Q: What is the target?

A: A HEAT repeat domain-containing protein from Micrococcaceae, possibly just one domain of it. The site spans helices and loops, mixing charged side chains with small and nonpolar ones.

Q: The target sequence is: MDRHDWDVHLPEPHRPRPDAGPVPPAAVLAGLESEDWQVREAACRVAGGQGVTEAERALEGLLADPDPRVRSAAAHALGTVGRESAARVLHGLVMDPDSVLASAAEEALERIAERLGRPDLRPGTDY

The starting binder, a nanobody, is: QVQLQESGGGLVQPGGSLRLSCAASGTDIGLNIMGWYRQAPGKERELVASITPDDKKNYAESVEGRFTISRDNVKNTLYLQMNSLKPEDTAMYYCRDLTENSWGQGTQVTVSS

Predicted starting complex, target first:
């Protein structure tokens, strides 16, 4: 039953309760693996909002999630926790057929470049 | 230069099976995020299956349980096993290397009686 540690309140198992405290990184990682796209999307937002750097690799994989809402949420989260490996994939996505994902990838690259002091990672560079 | 070449498409009856192949050169697909996309007439291209270097596989809800993505790193070839095919699976299928942002030319799958 309690398959998602970040969802600490059972009455609404697919929606985290406000003020439940920080979600442990292991629970965020489990949410990123959920069969439910809504849980995966929410886990992306938590990972970005809490700066869960342990989630970077899982989030990179979710850039290829078949659900477009999960792809977009993963891109935004990587703007907060992503590093050079995430930027490499995001650069390919700025021309993605999904225009929402393409825009999210562009925004994420700007944030990564600024956070790392790496202007060479910005969209439109020769990365 | 990355090149991706799809094959294995064709005409099949509902309930039938096909296996798509995507032969890659100029890249090591075992190190990259790879995906199969499809585009039906008049519809947007959509991601139907993906695989990461860690062998994490994801599927669109519409194909879950029927399609299986896999790869052979020795042959540098990506596969899509498509079972229990339905007419709504009719589309042009594309292989993509997301890490290198490269596309194949596509292979047509047509499911009709």
């Amino acid at each position: 039953m309690d398959r998602h540690d970040w969802d600490v309140h059972l009455p609404e198992p697919h929606r985290p309760r406000p003020d439940a405290g920080p979600v442990p990184p292991a629970a965020v990682l489990a949410g990123l693996e959920s069969e439910d796209w809504q849980v995966r999307e929410a886990a992306c937002r938590v990972a970005g909002g809490q700066g869960v750097t342990e989630a970077e690799r899982a989030l990179e994989g979710l850039l290829a999630d078949p659900d477009p809402r999960v792809r977009s949420a993963a891109a935004h989260a990587l703007g907060t926790v992503g590093r050079e490996s995430a930027a490499r994939v995001l650069h390919g996505l700025v021309m993605d057929p999904d225009s929402v994902l393409a825009s999210a990838a562009e925004e994420a690259l700007e944030r990564i470049a600024e956070r790392l002091g790496r202007p060479d990672l910005r969209p439109g560079t020769d990365y | 230069q990355v090149q991706l070449q799809e094959s294995g498409g064709g005409l099949v009856q509902p309930g039938g099976s096909l296996r798509l192949s995507c032969a890659a050169s100029g890249t090591d697909i075992g190190l990259n995020i790879m995906g199969w996309y499809r585009q039906a007439p008049g519809k947007e291209r959509e991601l139907v299956a993906s695989i990461t270097p860690d062998d994490k596989k994801n599927y669109a809800e519409s194909v879950e349980g029927r399609f299986t993505i896999s790869r052979d790193n020795v042959k540098n070839t990506l596969y899509l096993q498509m079972n229990s095919l339905k007419p709504e699976d009719t589309a042009m299928y594309y292989c993509r290397d997301l890490t290198e942002n490269s596309w194949g030319q596509g292979t047509q799958v047509t499911v009709s009686s």

How should I read the results?

A: All structures and outcomes here are computed, and none comes from measurement. Numbering is sequential along each chain, not by an antibody scheme. Each trial modifies the baseline, the best design so far, and is compared with it.

Q: Binder Ser50 rests against target Ala64 and hydrogen-bonds to its backbone, while binder Thr99 touches target Arg88. What do Ser50→Thr and Thr99→Asn do to the strength of the complex?

A: They are predicted to weaken it greatly. No reliable pose emerges, so contacts cannot explain the loss, and neither substitution can be singled out.

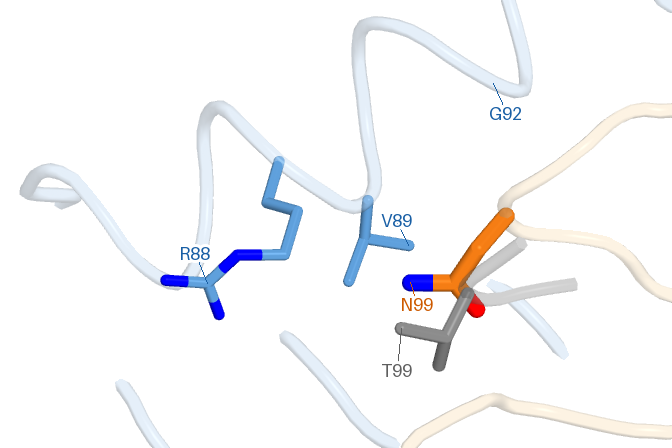
Thr99→Asn, with the old side chain gray, the new one orange, and target Arg88, Val89 and Gly92 blue. Each close-up shows one of several predicted models, with close polar atoms joined by dashes; some don't hold up in repeat predictions, and the text doesn't count them.

Q: I only have budget for improvements. Does Asn101→His, at a CDR3 residue touching target Gly92, qualify?

A: It qualifies; predicted binding rises sharply, and this becomes the baseline. Histidine hydrogen-bonds to the backbone of target Arg88 and Gly92 and lies against His91 and Gly92. Its ring probably supplies both polar atoms and a flat packing surface.

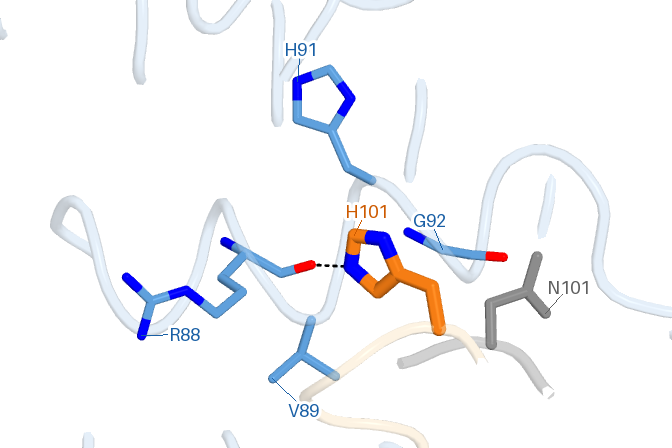
Asn101→His beside target Arg88, His91 and Gly92.

Q: In CDR2, Pro53 has no stable contact and Lys56 forms a salt bridge with target Glu33. Pro53→Asp with Lys56→Arg would impair recognition. True?

A: Not true; modelled recognition improves, and both are kept. Asp53 forms a salt bridge with target Arg57, while Arg56 only grazes target Leu32, Ala58 and Leu62. The new charge pair may help, but neither substitution is isolated.

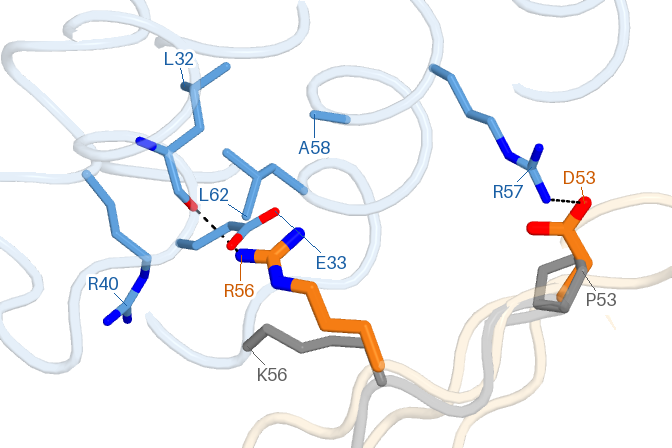
Pro53→Asp and Lys56→Arg with target Glu33, Arg57 and Leu62.

Q: In CDR3, Leu98 sits against target Ala64, and Glu100 pairs with target Arg88. Is Leu98→Arg with Glu100→Asp a gain or a loss?

A: A large predicted loss, with no dependable pose. Charge at a nonpolar contact, a shorter reach toward Arg88, or both could be responsible.

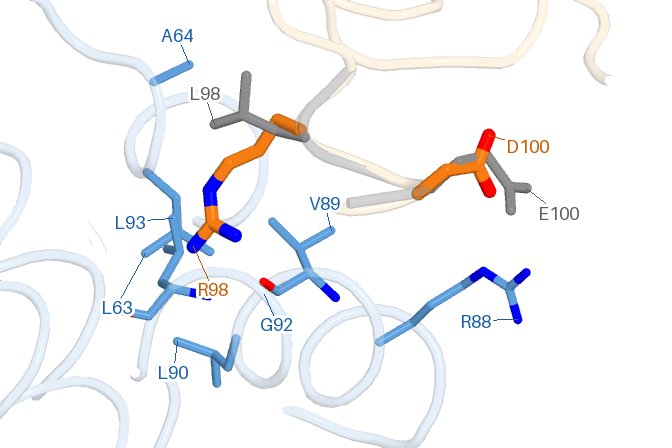
Leu98→Arg and Glu100→Asp laid onto the baseline pose, near target Ala64, Arg88 and Val89.

Q: Ile33 in CDR1 leans on target Glu60, and binder Thr99 now just brushes target Arg88 and Val89. Should Ile33→Lys with Thr99→Lys go into affinity maturation?

A: No; the pair is expected to undermine binding severely. The binder cannot be placed with confidence, leaving no new contacts to interpret.

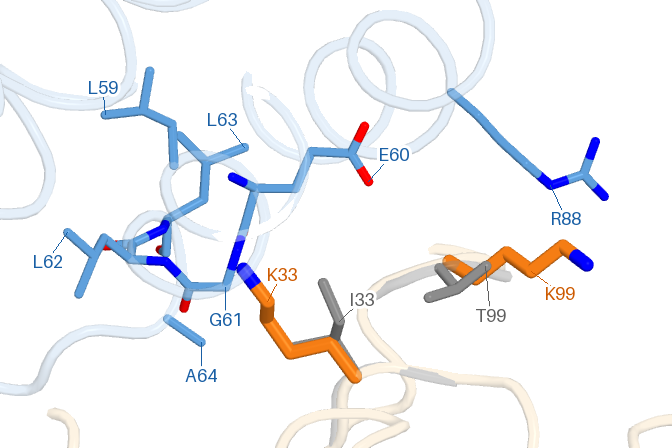
Ile33→Lys and Thr99→Lys overlaid on the baseline pose, near target Glu60, Ala64 and Arg88.

Q: Binder Arg56 only skims target Leu32, Ala58 and Leu62. Does Arg56→Tyr cost us anything?

A: Yes, predicted binding falls. Tyrosine makes only glancing contact with target Glu33. Losing a positive charge near that acid may matter, even though the baseline has no salt bridge there.

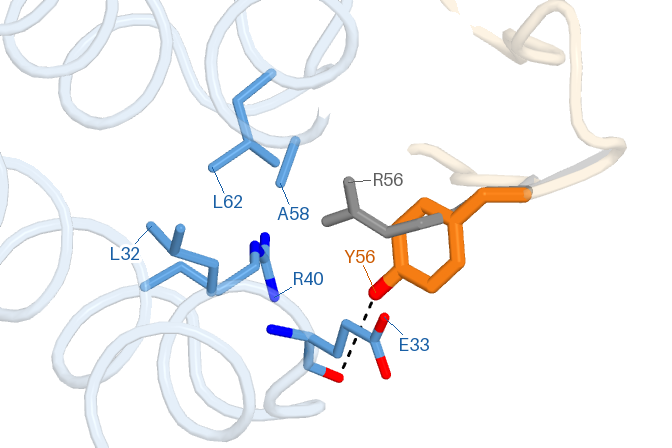
Arg56→Tyr among target Leu32, Glu33, Ala58 and Leu62.

Q: What does Ile33→Lys alone, replacing the binder's contact with target Glu60, do to the complex?

A: It weakens the modelled complex drastically, leaving no trustworthy pose, so this substitution is damaging even without Thr99→Lys. Lysine might look like a partner for glutamate, but the position probably needs compact nonpolar packing.

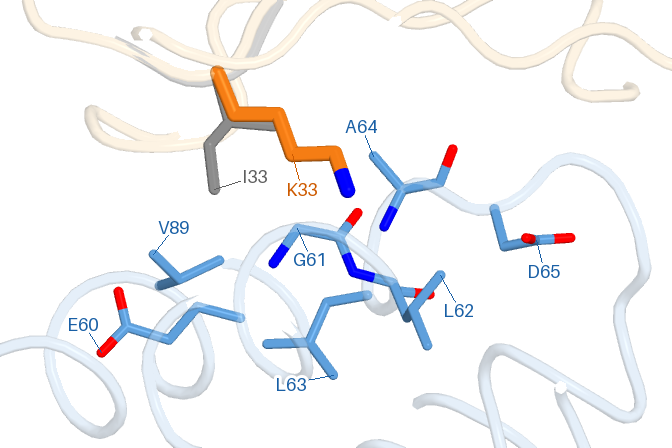
Ile33→Lys placed on the baseline pose, with target Glu60, Ala64 and Val89.

Q: Binder Asn58, in CDR2, touches target Pro66, and binder His101 bonds to the backbone of target Arg88 and Gly92. Does Asn58→Phe with His101→Gln earn a place in my budget?

A: It doesn't; computed binding goes down. Phe58 spreads across target Leu62, Asp65 and Pro66. Gln101 keeps histidine's packing and the Arg88 bond but loses the Gly92 bond. That could contribute, though the two effects cannot be separated.

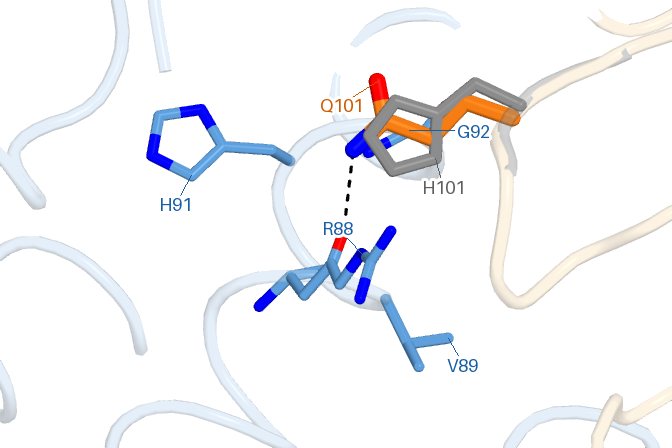
His101→Gln next to target Arg88, His91 and Gly92.

Q: Besides those backbone bonds, binder His101 rests on target His91 and Gly92. His101→Ile would impair recognition. True?

A: True, recognition is predicted to suffer. Isoleucine meets target Gly92 and Met95, but its side chain cannot hydrogen-bond, which likely explains the decline.

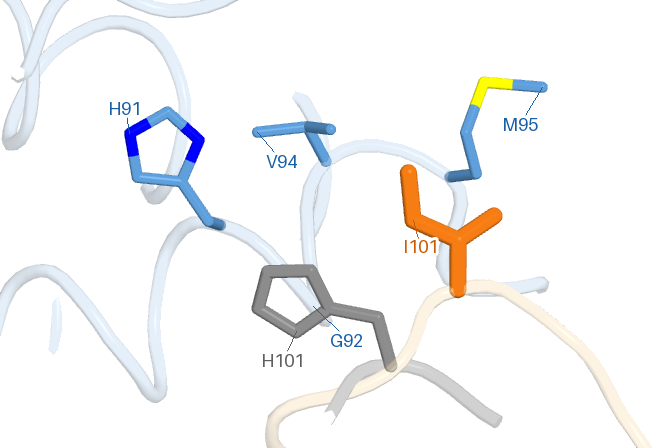
His101→Ile with target His91, Gly92 and Met95, the old binder laid onto the new pose.

Q: Binder Thr99 has only faint contact with target Arg88 and Val89. Would you call Thr99→Tyr a gain or a loss?

A: A loss, by the predictions. Tyr99 lies against Arg88 and hydrogen-bonds to it through its own backbone, so the contacts do not explain the result.

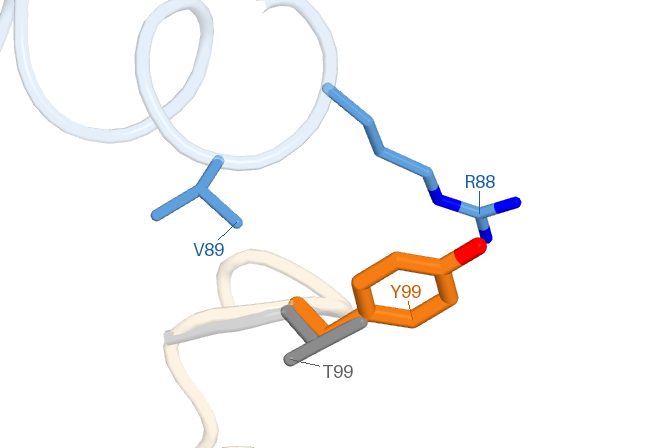
Thr99→Tyr beside target Arg88 and Val89.

Q: Binder Ile33 meets target Glu60, and binder Ser50 bonds to the backbone of target Ala64. Should Ile33→Ser with Ser50→Phe go forward?

A: No; expected binding drops steeply, and the binder adopts a different pose. Ser33 finds no lasting contact, while Phe50 touches target Glu60, Ala64 and Val89 without the hydrogen bond. The bulky ring may not fit the original arrangement, though removing isoleucine could also contribute.

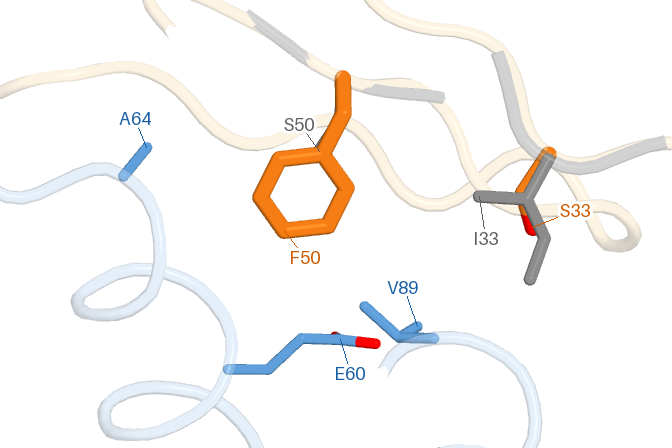
Ile33→Ser and Ser50→Phe with target Glu60, Ala64 and Val89, the old binder overlaid on the new pose.

Q: Binder Arg56 grazes target Leu32, Ala58 and Leu62, and binder Leu98 rests on target Ala64. Is there a cost to Arg56→His with Leu98→Val?

A: Yes, a heavy one in predicted binding. His56 settles against target Glu33, but Val98 scarcely reaches target Ala64, Val89 and Leu93. Looser packing and the lost positive charge are both plausible causes.

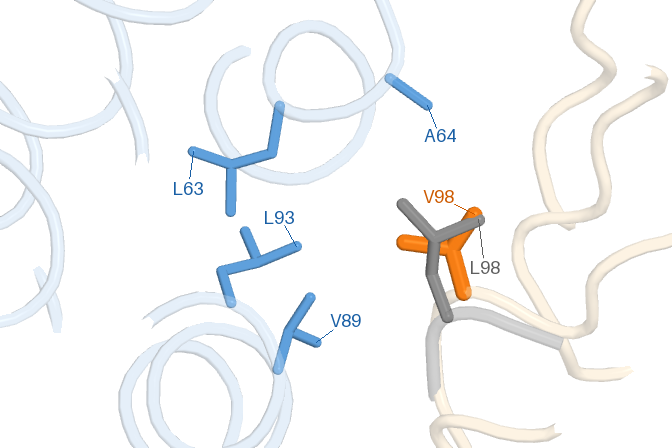
Leu98→Val near target Ala64, Val89 and Leu93.

Q: Binder His101 holds the backbone of target Arg88 and Gly92. What does reverting it, His101→Asn, do to the complex?

A: It is predicted to weaken it greatly. Asparagine keeps only the packing against Gly92. Polarity alone seems insufficient, probably because this shorter side chain cannot reach the same backbone groups.

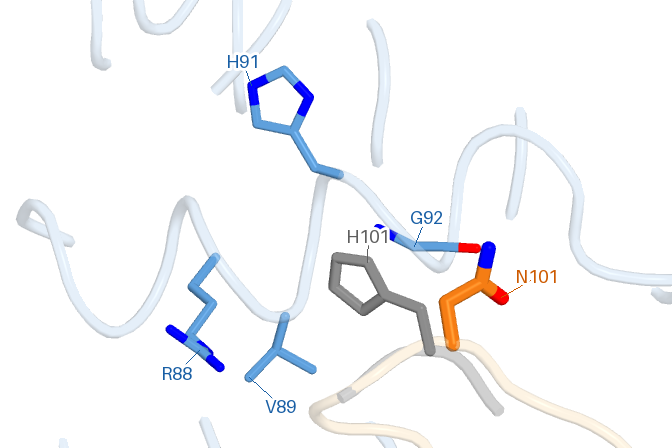
His101→Asn alongside target Arg88, His91 and Gly92.

Q: Binder Thr99 brushes target Arg88 and Val89, and binder Glu100 forms a salt bridge with that arginine. Does Thr99→Leu with Glu100→Gly qualify as an improvement?

A: It doesn't; modelled binding is far weaker. Leu99 lies against Arg88, but Gly100 has no stable contact. The missing salt bridge and a more flexible loop may be to blame, although leucine's part is unresolved.

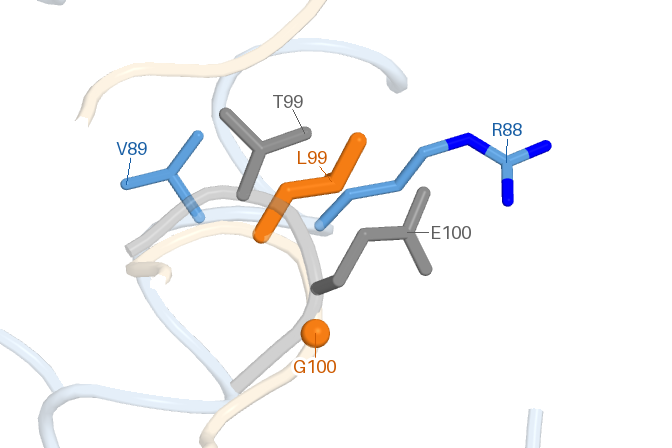
Thr99→Leu and Glu100→Gly with target Arg88 and Val89.

Q: Binder Asn58 touches target Pro66. Asn58→Arg would impair recognition. True?

A: Not true; predicted recognition improves, and this becomes the baseline. Arg58 extends along target Leu62, Asp65 and Pro66, and binder Arg56 gains a salt bridge with target Glu33. Broader packing and that neighbouring charge pair probably both help.

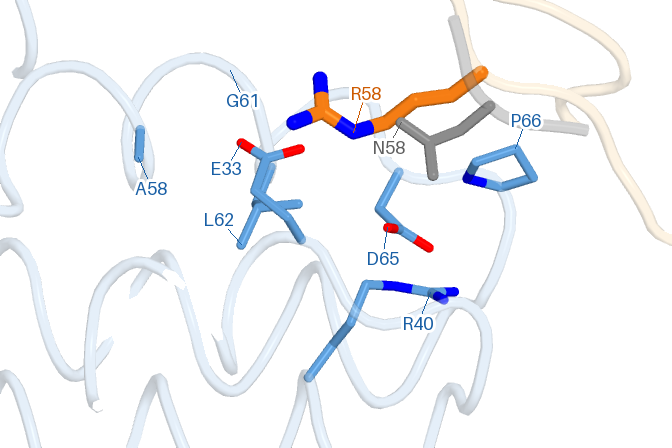
Asn58→Arg with target Glu33, Leu62, Asp65 and Pro66.

Q: Asp54 in CDR2 has no persistent target contact in this baseline. Is Asp54→Trp a gain or a loss?

A: Seemingly neither; predicted binding is about the same, so Asp54 stays. Tryptophan rests on target Arg57 and Gly61, but the added contact brings no evident benefit.

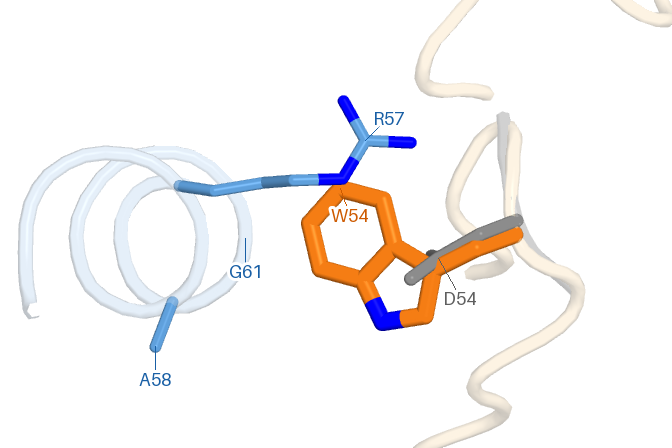
Asp54→Trp near target Arg57, Ala58 and Gly61.

Q: His101→Leu replaces the binder ring that engages target Arg88, His91 and Gly92. Should it go into affinity maturation?

A: No; it is expected to undermine binding. Leucine touches only Gly92. As with isoleucine, nonpolar bulk apparently cannot make up for the hydrogen bonds.

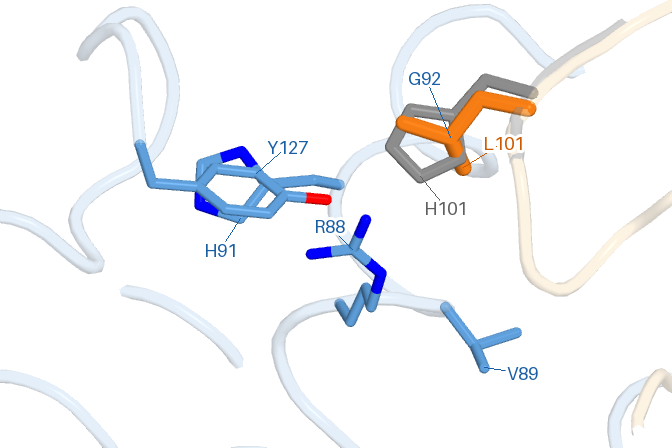
His101→Leu with target Arg88, His91, Gly92 and Tyr127.

Q: Asp28 in CDR1 has no steady partner, while binder His101 bonds to the backbone of target Arg88 and Gly92. Does Asp28→Ile with His101→Asn cost anything?

A: Yes, computed binding declines. Ile28 finds no partner either, and Asn101 merely touches Gly92. The lost hydrogen bonds are the likely cause, since His101→Asn alone hurts the previous baseline.

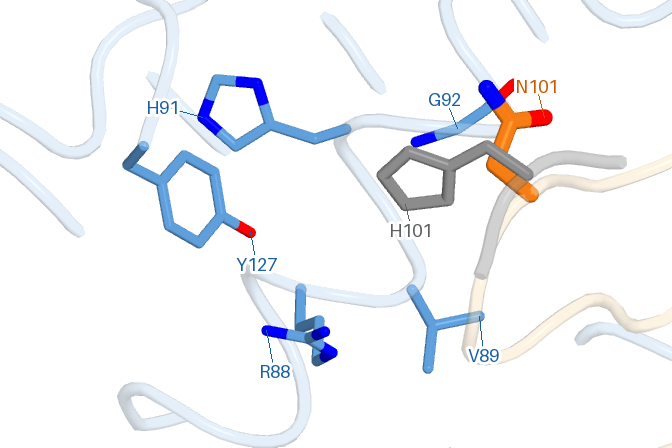
His101→Asn near target Arg88, His91, Gly92 and Tyr127.

Q: Which design comes out best overall?

A: The one carrying Pro53→Asp, Lys56→Arg, Asn58→Arg and Asn101→His. It is predicted to bind far better than the start, with a confidently modelled interface.

Its sequence is: QVQLQESGGGLVQPGGSLRLSCAASGTDIGLNIMGWYRQAPGKERELVASITDDDRKRYAESVEGRFTISRDNVKNTLYLQMNSLKPEDTAMYYCRDLTEHSWGQGTQVTVSS

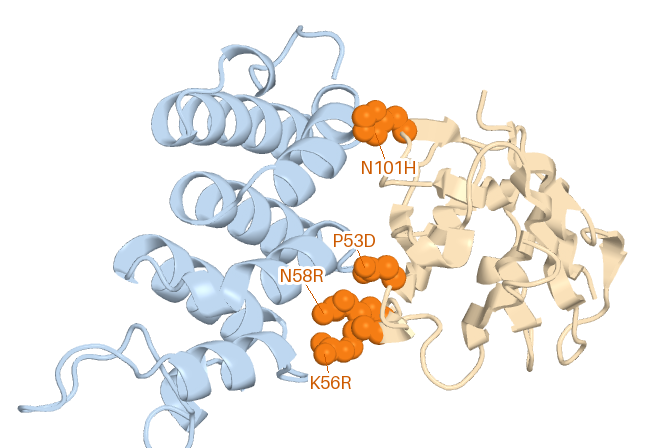
The whole final complex, with the target pale blue, the binder pale orange, and side chains that differ from the start as orange spheres.

Q: What does this target want from a binder?

A: In CDR3, the predictions favor histidine at 101, packing against target His91 and Gly92 while bonding to the backbone of Arg88 and Gly92. Asparagine, isoleucine and leucine each fall short there.

In CDR2, they favor arginine at 58, lying along target Leu62, Asp65 and Pro66. The best design also matches charges across the interface: binder Asp53 with target Arg57, binder Arg56 with target Glu33, binder Arg96 with target Asp96, and binder Glu100 with target Arg88.

Around target Glu60 and Ala64, they favor keeping the binder's nonpolar Ile33 and Leu98 and its small, hydrogen-bonding Ser50, though the evidence for positions 50, 53, 98 and 100 comes only from paired substitutions. The unchanged framework adds packing, Leu47 against target Ala64 and Pro66, and Arg45 and Trp103 against target Pro97.

The predictions argue against lysine at binder position 33, tyrosine at 56 or 99, and bulk added merely to make contact: a larger side chain can touch more of this target without improving predicted binding.